The target is aminomethyltransferase from a Tissierellia bacterium, possibly a single domain of it.

Target sequence: MAQKSGGLKRKIVGFELLDKRISRHGYEVYSENEKIGIVTTGYQSPTLQKSIGLALIDAQYAALGNEIYIDIRNKKVPAKIVSRSFYKK

Starting nanobody, numbered sequentially along the chain: QVQLQESGGGLVQAGGSLRLSCAASGRTSGILMMAWFRQTPGKEREFVAAIVWSDDETLYADSVKGRLTISRGNAKNTVSLQMNVLKPDDTAVYYCAAFVDYSRRYLSYWGQGTQVTVSS

Predicted complex (target, then binder):
């Protein structure tokens, strides 16, 4: 579903990888074939047994549940946008 | 364009505490998140903690949760890392990082690091 205009700014979003690879700061974030941002942090959560992270991306792609891709050593690995606060406080 | 200066490192006994500080200067209006990473020789930099500039949400690596606390410092564009109940495994160089956006140029800046050494 296309999002409404208004995503002219950048956001820090949470994500979880749909894979057990670990994202790292500086990895590129894609929607389709377009670079939309970068990973800022990533780690494997032992409690959740998931690879999670934060990314700085164009806000137009930031809706919860949206699929994005992290370029990890030339492989586009699918990820899903989740709430940043779920794992921390 | 952003300069980061860490301070507060040093030698401390196991179980002790330290407070690290990082001050950002330069073109700081583009900062969206600041974070602490740490590194031991021969290993990659490891995420420790982050704070998101817009809403002050904090995130922590599992290994430091409950012992380390990131917060905004009293001075503008400053973050702190309160480090409690320190363990020898916390020995590392601690780096401050800032993640910025300048007109869709997503950039990161890093400080020179401050050594934390925890002795038994």
């Amino acid at each position: 579903m296309a999002q409404k205009s208004g995503g002219l700014k950048r956001k820090i979003v949470g994500f979880e990888l749909l894979d057990k690879r670990i994202s790292r700061h500086g990895y590129e974030v894609y929607s389709e074939n377009e670079k939309i941002g970068i990973v800022t942090t990533g780690y494997q959560s032992p409690t959740l047994q998931k690879s999670i992270g934060l990314a700085l991306i164009d806000a137009q792609y930031a809706a919860l549940g949206n699929e994005i891709y992290i370029d990890i050593r030339n492989k586009k690995v699918p990820a899903k946008i989740v709430s940043r606060s779920f794992y921390k406080k | 364009q952003v300069q980061l200066q860490e301070s507060g490192g040093g030698l401390v006994q196991a179980g002790g505490s330290l407070r690290l500080s990082c001050a950002a200067s330069g073109r700081t209006s583009g900062i969206l998140m600041m974070a602490w990473f740490r590194q031991t020789p021969g290993k990659e930099r490891e995420f420790v903690a982050a704070i998101v500039w817009s809403d002050d949400e904090t995130l922590y690596a599992d290994s430091v949760k409950g012992r380390l606390t990131i917060s905004r410092g009293n001075a503008k564009n400053t973050v702190s890392l309160q480090m409690n109940v320190l363990k020898p495994d916390d020995t590392a160089v601690y780096y401050c990082a800032a993640f910025v956006d300048y007109s869709r140029r997503y950039l990161s800046y890093w400080g020179q690091g401050t050594q934390v050494t925890v002795s038994s």

Every structure and every change in binding described here is a computed prediction, with nothing measured.

## Trial 1

Swapping the binder's Phe99 to Leu and Tyr106 to Glu, both in CDR3, scores below the starting parent sequence. Leu99 trades target His25 and Thr40 for Leu56. Glu106 forms a salt bridge with target Arg10 but gives up tyrosine's hydrogen bonds and its packing against Gly37 and Leu56. The new charge pair apparently cannot replace what the two rings provide.

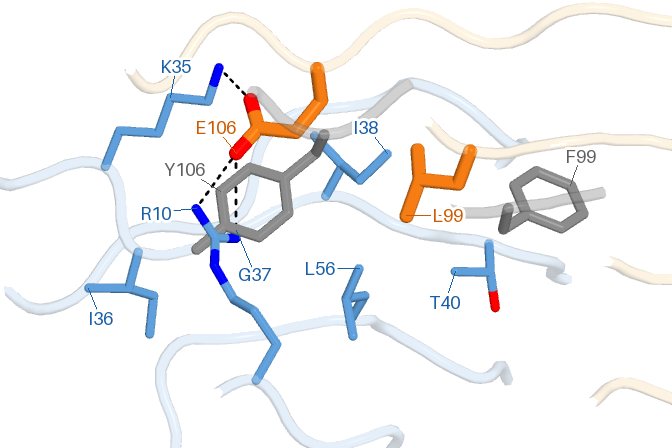
Tyr106 to Glu and Phe99 to Leu near target Arg10, Ile38, Thr40 and Leu56, with old side chains gray, new ones orange and target residues blue. Throughout, dashed lines are the polar contacts of just the one model drawn; a bond that most other predictions lack is treated as absent in the text.

## Trial 2

Arg104 to Lys with Tyr106 to Leu scores about level with the parent sequence, which is kept. Arg104 pairs with target Asp58 but crowds the like-charged Arg10, whereas Lys104 makes a backbone hydrogen bond to Arg10. Leu106 loses tyrosine's hydrogen bonds and rests against target Ile38 and Thr40. Relief from repulsion may offset the losses.

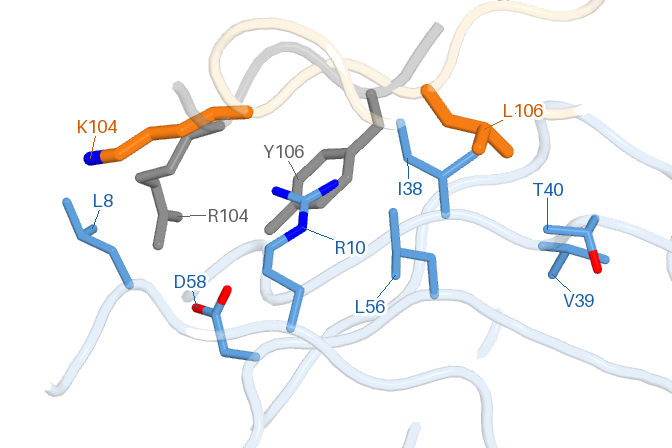
Tyr106 to Leu and Arg104 to Lys near target Arg10, Ile38, Thr40 and Asp58.

## Trial 3

With Asp101 to Tyr and Ser108 to Asn, the design scores above the parent sequence. Tyr101 lies against target Arg10 without aspartate's salt bridge, and Asn108 reaches target Ile38, where serine had no lasting contact. The pose shifts, bringing binder Phe99 onto Ile38 and breaking binder Asp55's salt bridge to target Arg84. Aromatic rings often pair well with arginine, but either swap could account for the gain. Both are carried forward.

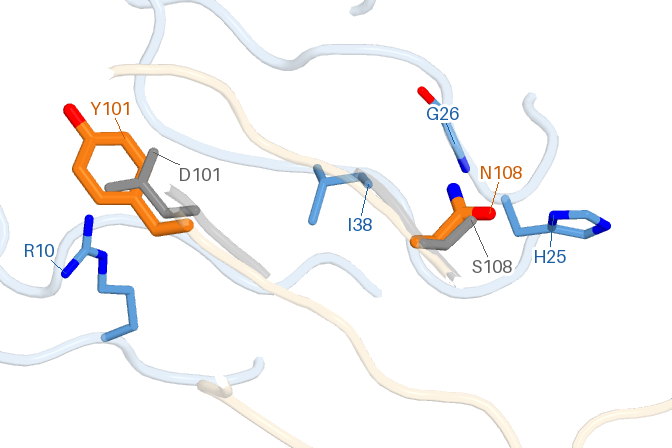
Asp101 to Tyr and Ser108 to Asn near target Arg10 and Ile38, with the old binder laid onto the new pose.

## Trial 4

Asp55 to Ala, in CDR2, and Tyr101 to Gln together score far below the parent sequence. No reliable pose emerges, so the new contacts are unknown. Asp55 only grazes target Lys9 in the parent, making the loss of the ring against Arg10 the likelier, though unproven, cause.

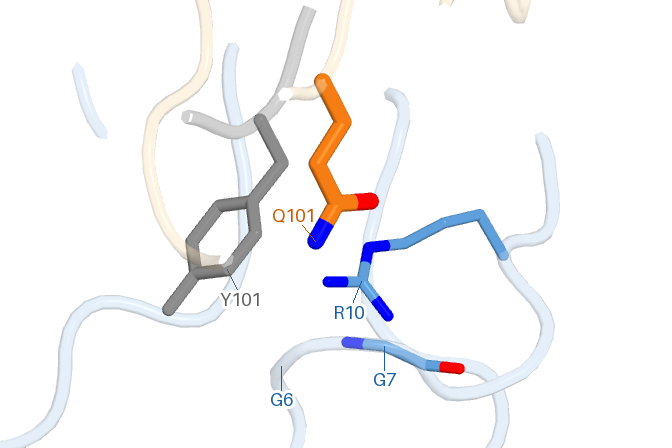
Tyr101 to Gln beside target Gly6, Gly7 and Arg10.

## Trial 5

Leu32 to Ile, in CDR1, combined with Tyr106 to Ala scores below the parent sequence. In a shifted pose, Ile32 keeps target Leu56 and exchanges Arg10 for Ile12. Tyr106 spans target Lys35 through Ile38 and makes hydrogen bonds, while alanine reaches only Ile38. A methyl group is probably too small to cover this strand.

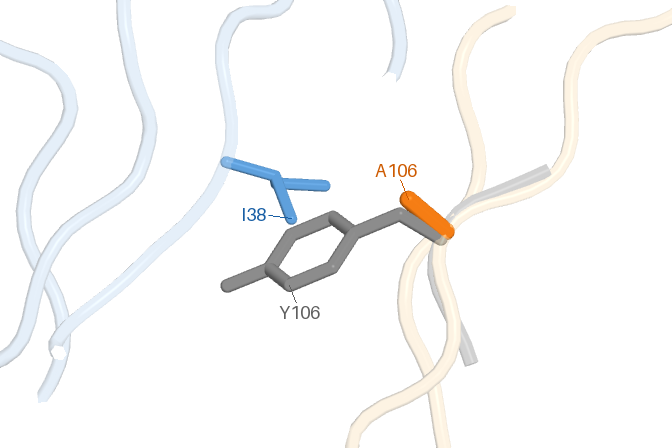
Tyr106 to Ala beside target Ile38, with the old binder laid onto the new pose.

## Trial 6

The pair Ser54 to Ile and Tyr101 to Ile lands far below the parent sequence in score. The variant cannot be placed with confidence. Ser54 skims target Lys9 and Arg10, where a larger hydrophobic group may fit poorly, and Ile101 offers Arg10 no flat ring. Either could be responsible.

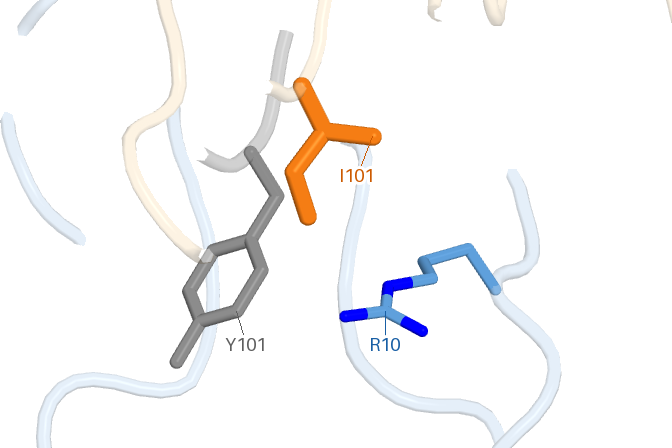
Tyr101 to Ile beside target Arg10.

## Trial 7

Changing Asp55 to Gly and Asn108 back to Ser scores below the parent sequence. Gly55 loses a faint touch on target Lys9, and Ser108 only brushes target Gly26 and Ile38, where asparagine sits against Ile38. This fits a useful role for Asn108, although glycine may also loosen CDR2.

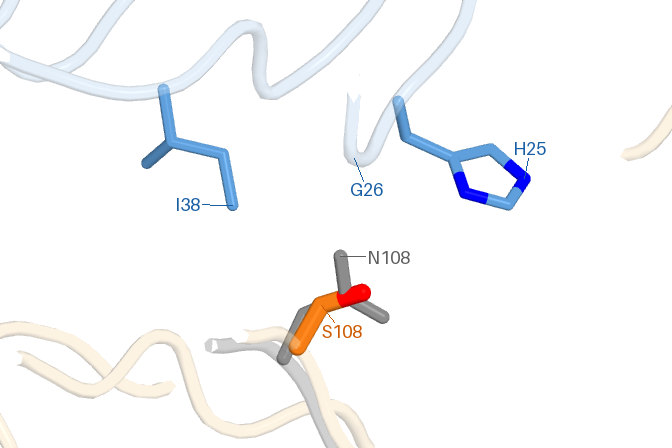
Asn108 to Ser near target His25, Gly26 and Ile38.

## Trial 8

A design with Asp55 to Asn and Leu59 to Ile scores below the parent sequence. Asn55 lies at the fringe of target Arg84. Ile59 keeps target Leu54 but loses Ile12, perhaps because branching nearer the backbone changes its reach. Elsewhere, the hydrogen bond to target Arg10 passes from binder Tyr106 to Tyr101, and binder Phe47 and Phe99 lose some packing.

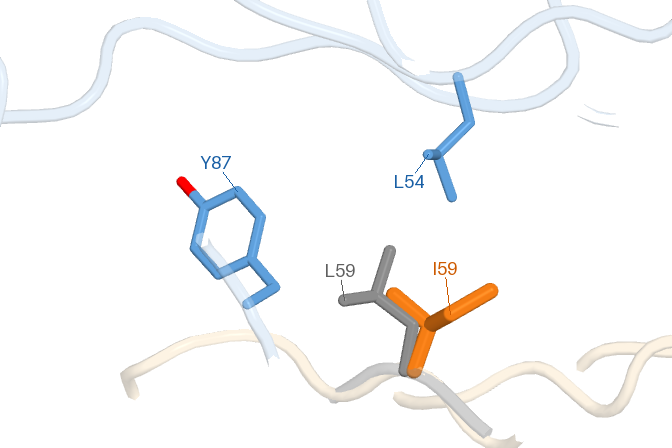
Leu59 to Ile near target Leu54 and Tyr87, with the old binder laid onto the new pose.

## Trial 9

Phe99 to Arg plus Arg104 to Ala scores far below the parent sequence. There is no dependable pose to inspect. Phe99 rests on target Ile38 and Thr40, an uncharged patch where burying arginine would probably be costly. Arg104 has only marginal contact with target Lys35, but its removal may contribute.

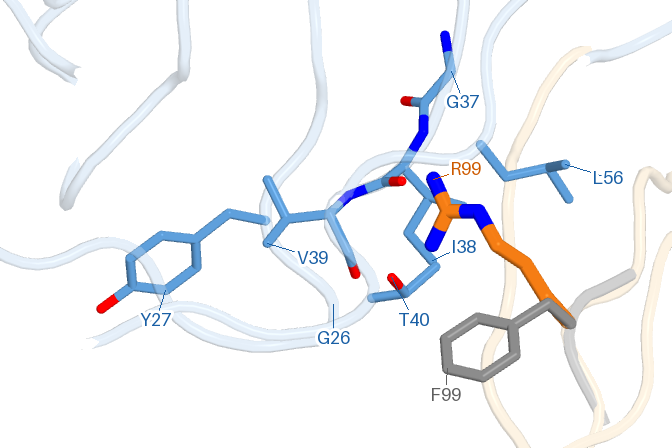
Phe99 to Arg near target Ile38, Thr40 and Leu56, with the variant laid onto the earlier design's pose.

## Trial 10

Ser54 to Thr together with Tyr106 to Phe scores above the parent sequence. Thr54, larger by a methyl group, meets target Leu8. Phe106 gives up tyrosine's hydrogen bonds and contact with target Lys35, but keeps Ile36 through Ile38 and now lies against Arg10, Leu56 and Ile57. The pose shifts, restoring binder Asp55's salt bridge to target Arg84 and bringing binder Glu57 against target Lys88. A ring without a hydroxyl may settle better into this largely hydrophobic site, though the two swaps cannot be credited separately. Both join the parent sequence.

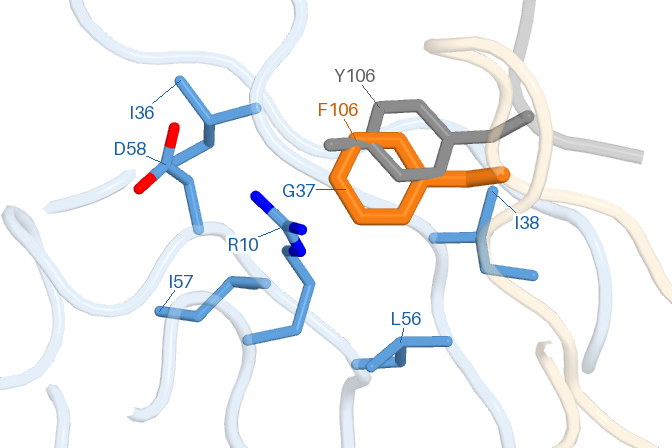
Tyr106 to Phe among target Arg10, Ile36, Gly37, Ile38, Leu56 and Ile57.

## Trial 11

With Glu57 to Val and Tyr101 to Asn, the score falls far below that of the parent sequence. The prediction gives no trustworthy pose. Valine cannot form glutamate's salt bridges to target Arg84 and Lys88, and asparagine lacks the ring that meets Arg10, so CDR2 and CDR3 may both lose their hold.

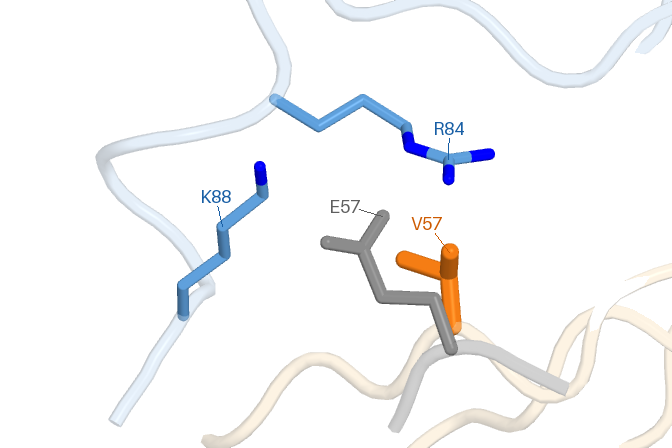
Glu57 to Val near target Arg84 and Lys88, with the variant laid onto the earlier design's pose.

## Trial 12

Swapping Phe106 to Leu and Asn108 to Gly scores far below the parent sequence. The binder's placement becomes uncertain. Leucine may underfill the site around target Gly37 and Leu56, yet it was tolerated in trial 2. The changed surroundings may therefore matter, as may a flexible glycine replacing Asn108, which now only skirts target His25, Gly26 and Ile38.

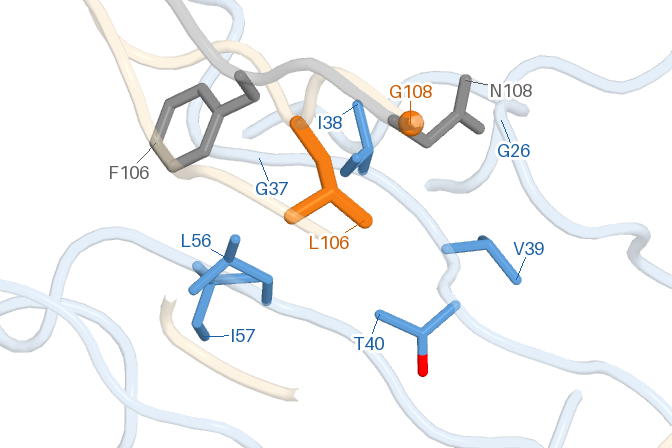
Phe106 to Leu and Asn108 to Gly near target Gly26, Gly37, Ile38 and Leu56, with the variant laid onto the earlier design's pose.

## Trial 13

Phe99 to Ser and Phe106 to Ile yield a score far below the parent sequence's. No convincing complex is predicted. The swaps remove one ring from target His25 and Thr40 and another from the site around Ile38 and Leu56, probably costing CDR3 much of its packing surface.

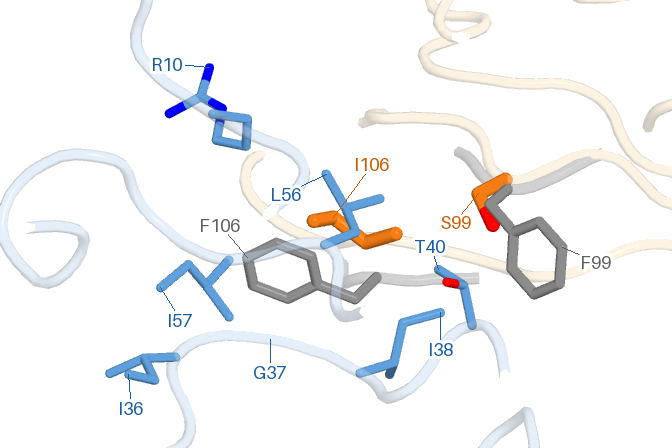
Phe106 to Ile and Phe99 to Ser near target Ile38, Thr40 and Leu56, with the variant laid onto the earlier design's pose.

## Trial 14

The variant carrying Val52 to Ile and Leu107 to Val scores far below the parent sequence. Its pose is unresolved. Val52 sits against target Ile12, where extra bulk might clash, and Leu107 hardly reaches target Ile38. These contacts do not explain so large a drop from such conservative swaps.

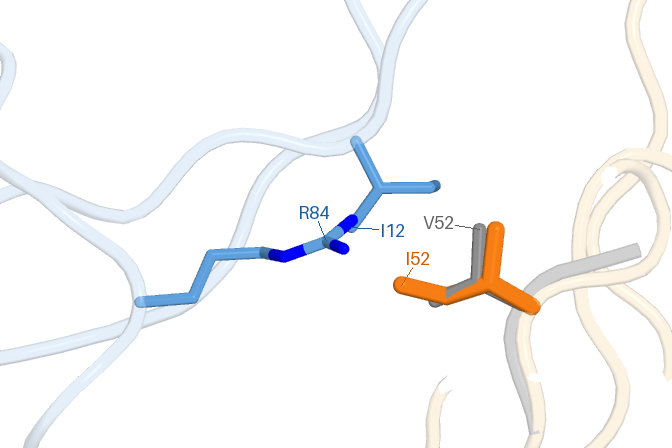
Val52 to Ile near target Ile12 and Arg84, with the variant laid onto the earlier design's pose.

## Trial 15

Tyr101 to Phe alongside Leu107 to Trp scores far below the parent sequence. Again, no pose is reliable. Phenylalanine retains a ring that could meet target Arg10, so either the missing hydroxyl matters or bulky tryptophan, at the edge of target Ile38, disturbs CDR3. The trial cannot separate these possibilities.

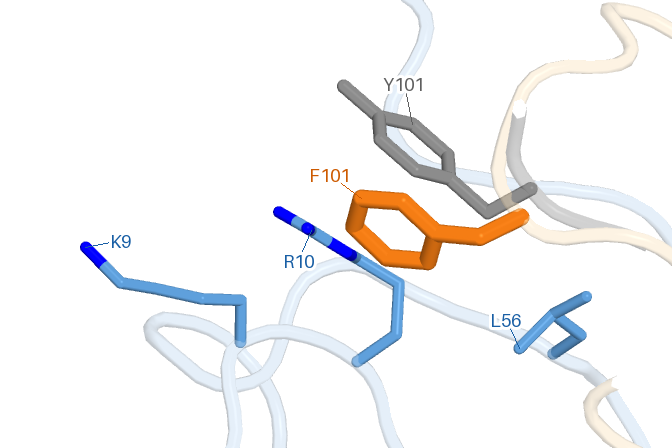
Tyr101 to Phe near target Lys9, Arg10 and Leu56, with the variant laid onto the earlier design's pose.

## Trial 16

Glu57 to Val, this time with Val100 to Asp, scores below the parent sequence. Val57 still touches target Arg84, but the salt bridges to Arg84 and Lys88 are gone, a plausible cause of the drop. Asp100, like valine, only grazes target Leu56. Since a pose survives here, Val57 alone probably does not explain the larger fall in trial 11.

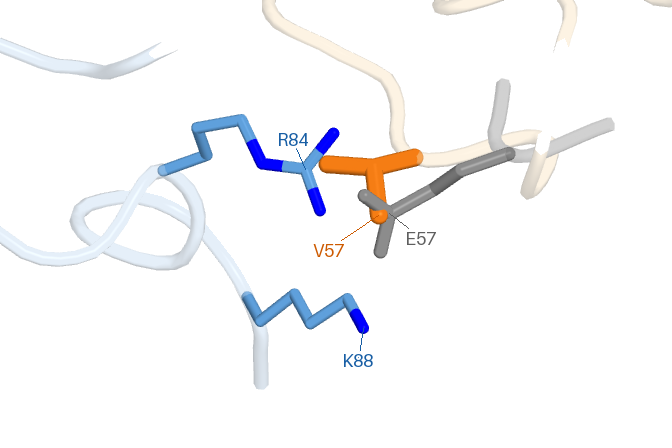
Glu57 to Val beside target Arg84 and Lys88.

## The resulting design

The best design comes from trial 10 and carries Ser54 to Thr, Asp101 to Tyr, Tyr106 to Phe and Ser108 to Asn. It scores far above the starting nanobody, and its interface is predicted with moderate confidence.

Final sequence: QVQLQESGGGLVQAGGSLRLSCAASGRTSGILMMAWFRQTPGKEREFVAAIVWTDDETLYADSVKGRLTISRGNAKNTVSLQMNVLKPDDTAVYYCAAFVYYSRRFLNYWGQGTQVTVSS

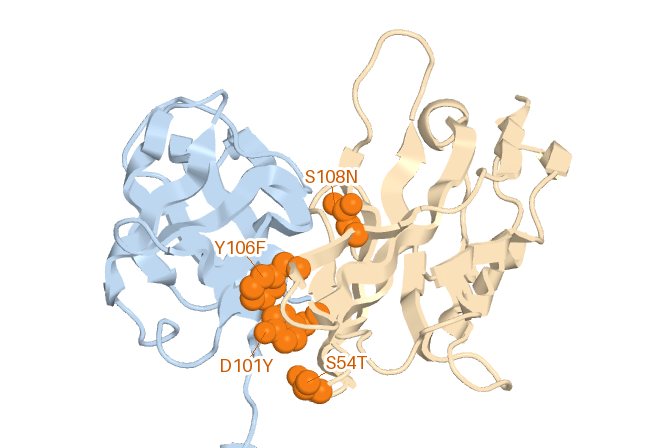
The whole final complex, with the target pale blue, the binder pale orange and the side chains that differ from the start as orange spheres.

## What this target wants

The predictions favor aromatic CDR3 side chains over the target's strands: Phe106 against Ile36 through Ile38, Leu56 and Ile57, Phe99 against His25 and Thr40, and Tyr101 against Arg10. Binder Leu32, Met33, Val52 and Leu59 add aliphatic packing around target Leu56, Ile12 and Leu54, while framework Phe37 and Phe47 cover target Thr41. Acidic residues at binder positions 55 and 57 suit target Arg84, with Glu57 also pairing with Lys88. The modest polar side chains of Thr54 and Asn108 fit the margins.

The predictions disfavor losing the ring at binder position 99, replacing Tyr101, putting a tiny or charged side chain at 106, or removing the acids at 55 and 57. Even conservative swaps around 52, 59 and 107 call for caution. Because every trial changes two residues, these preferences are inferred from pairs.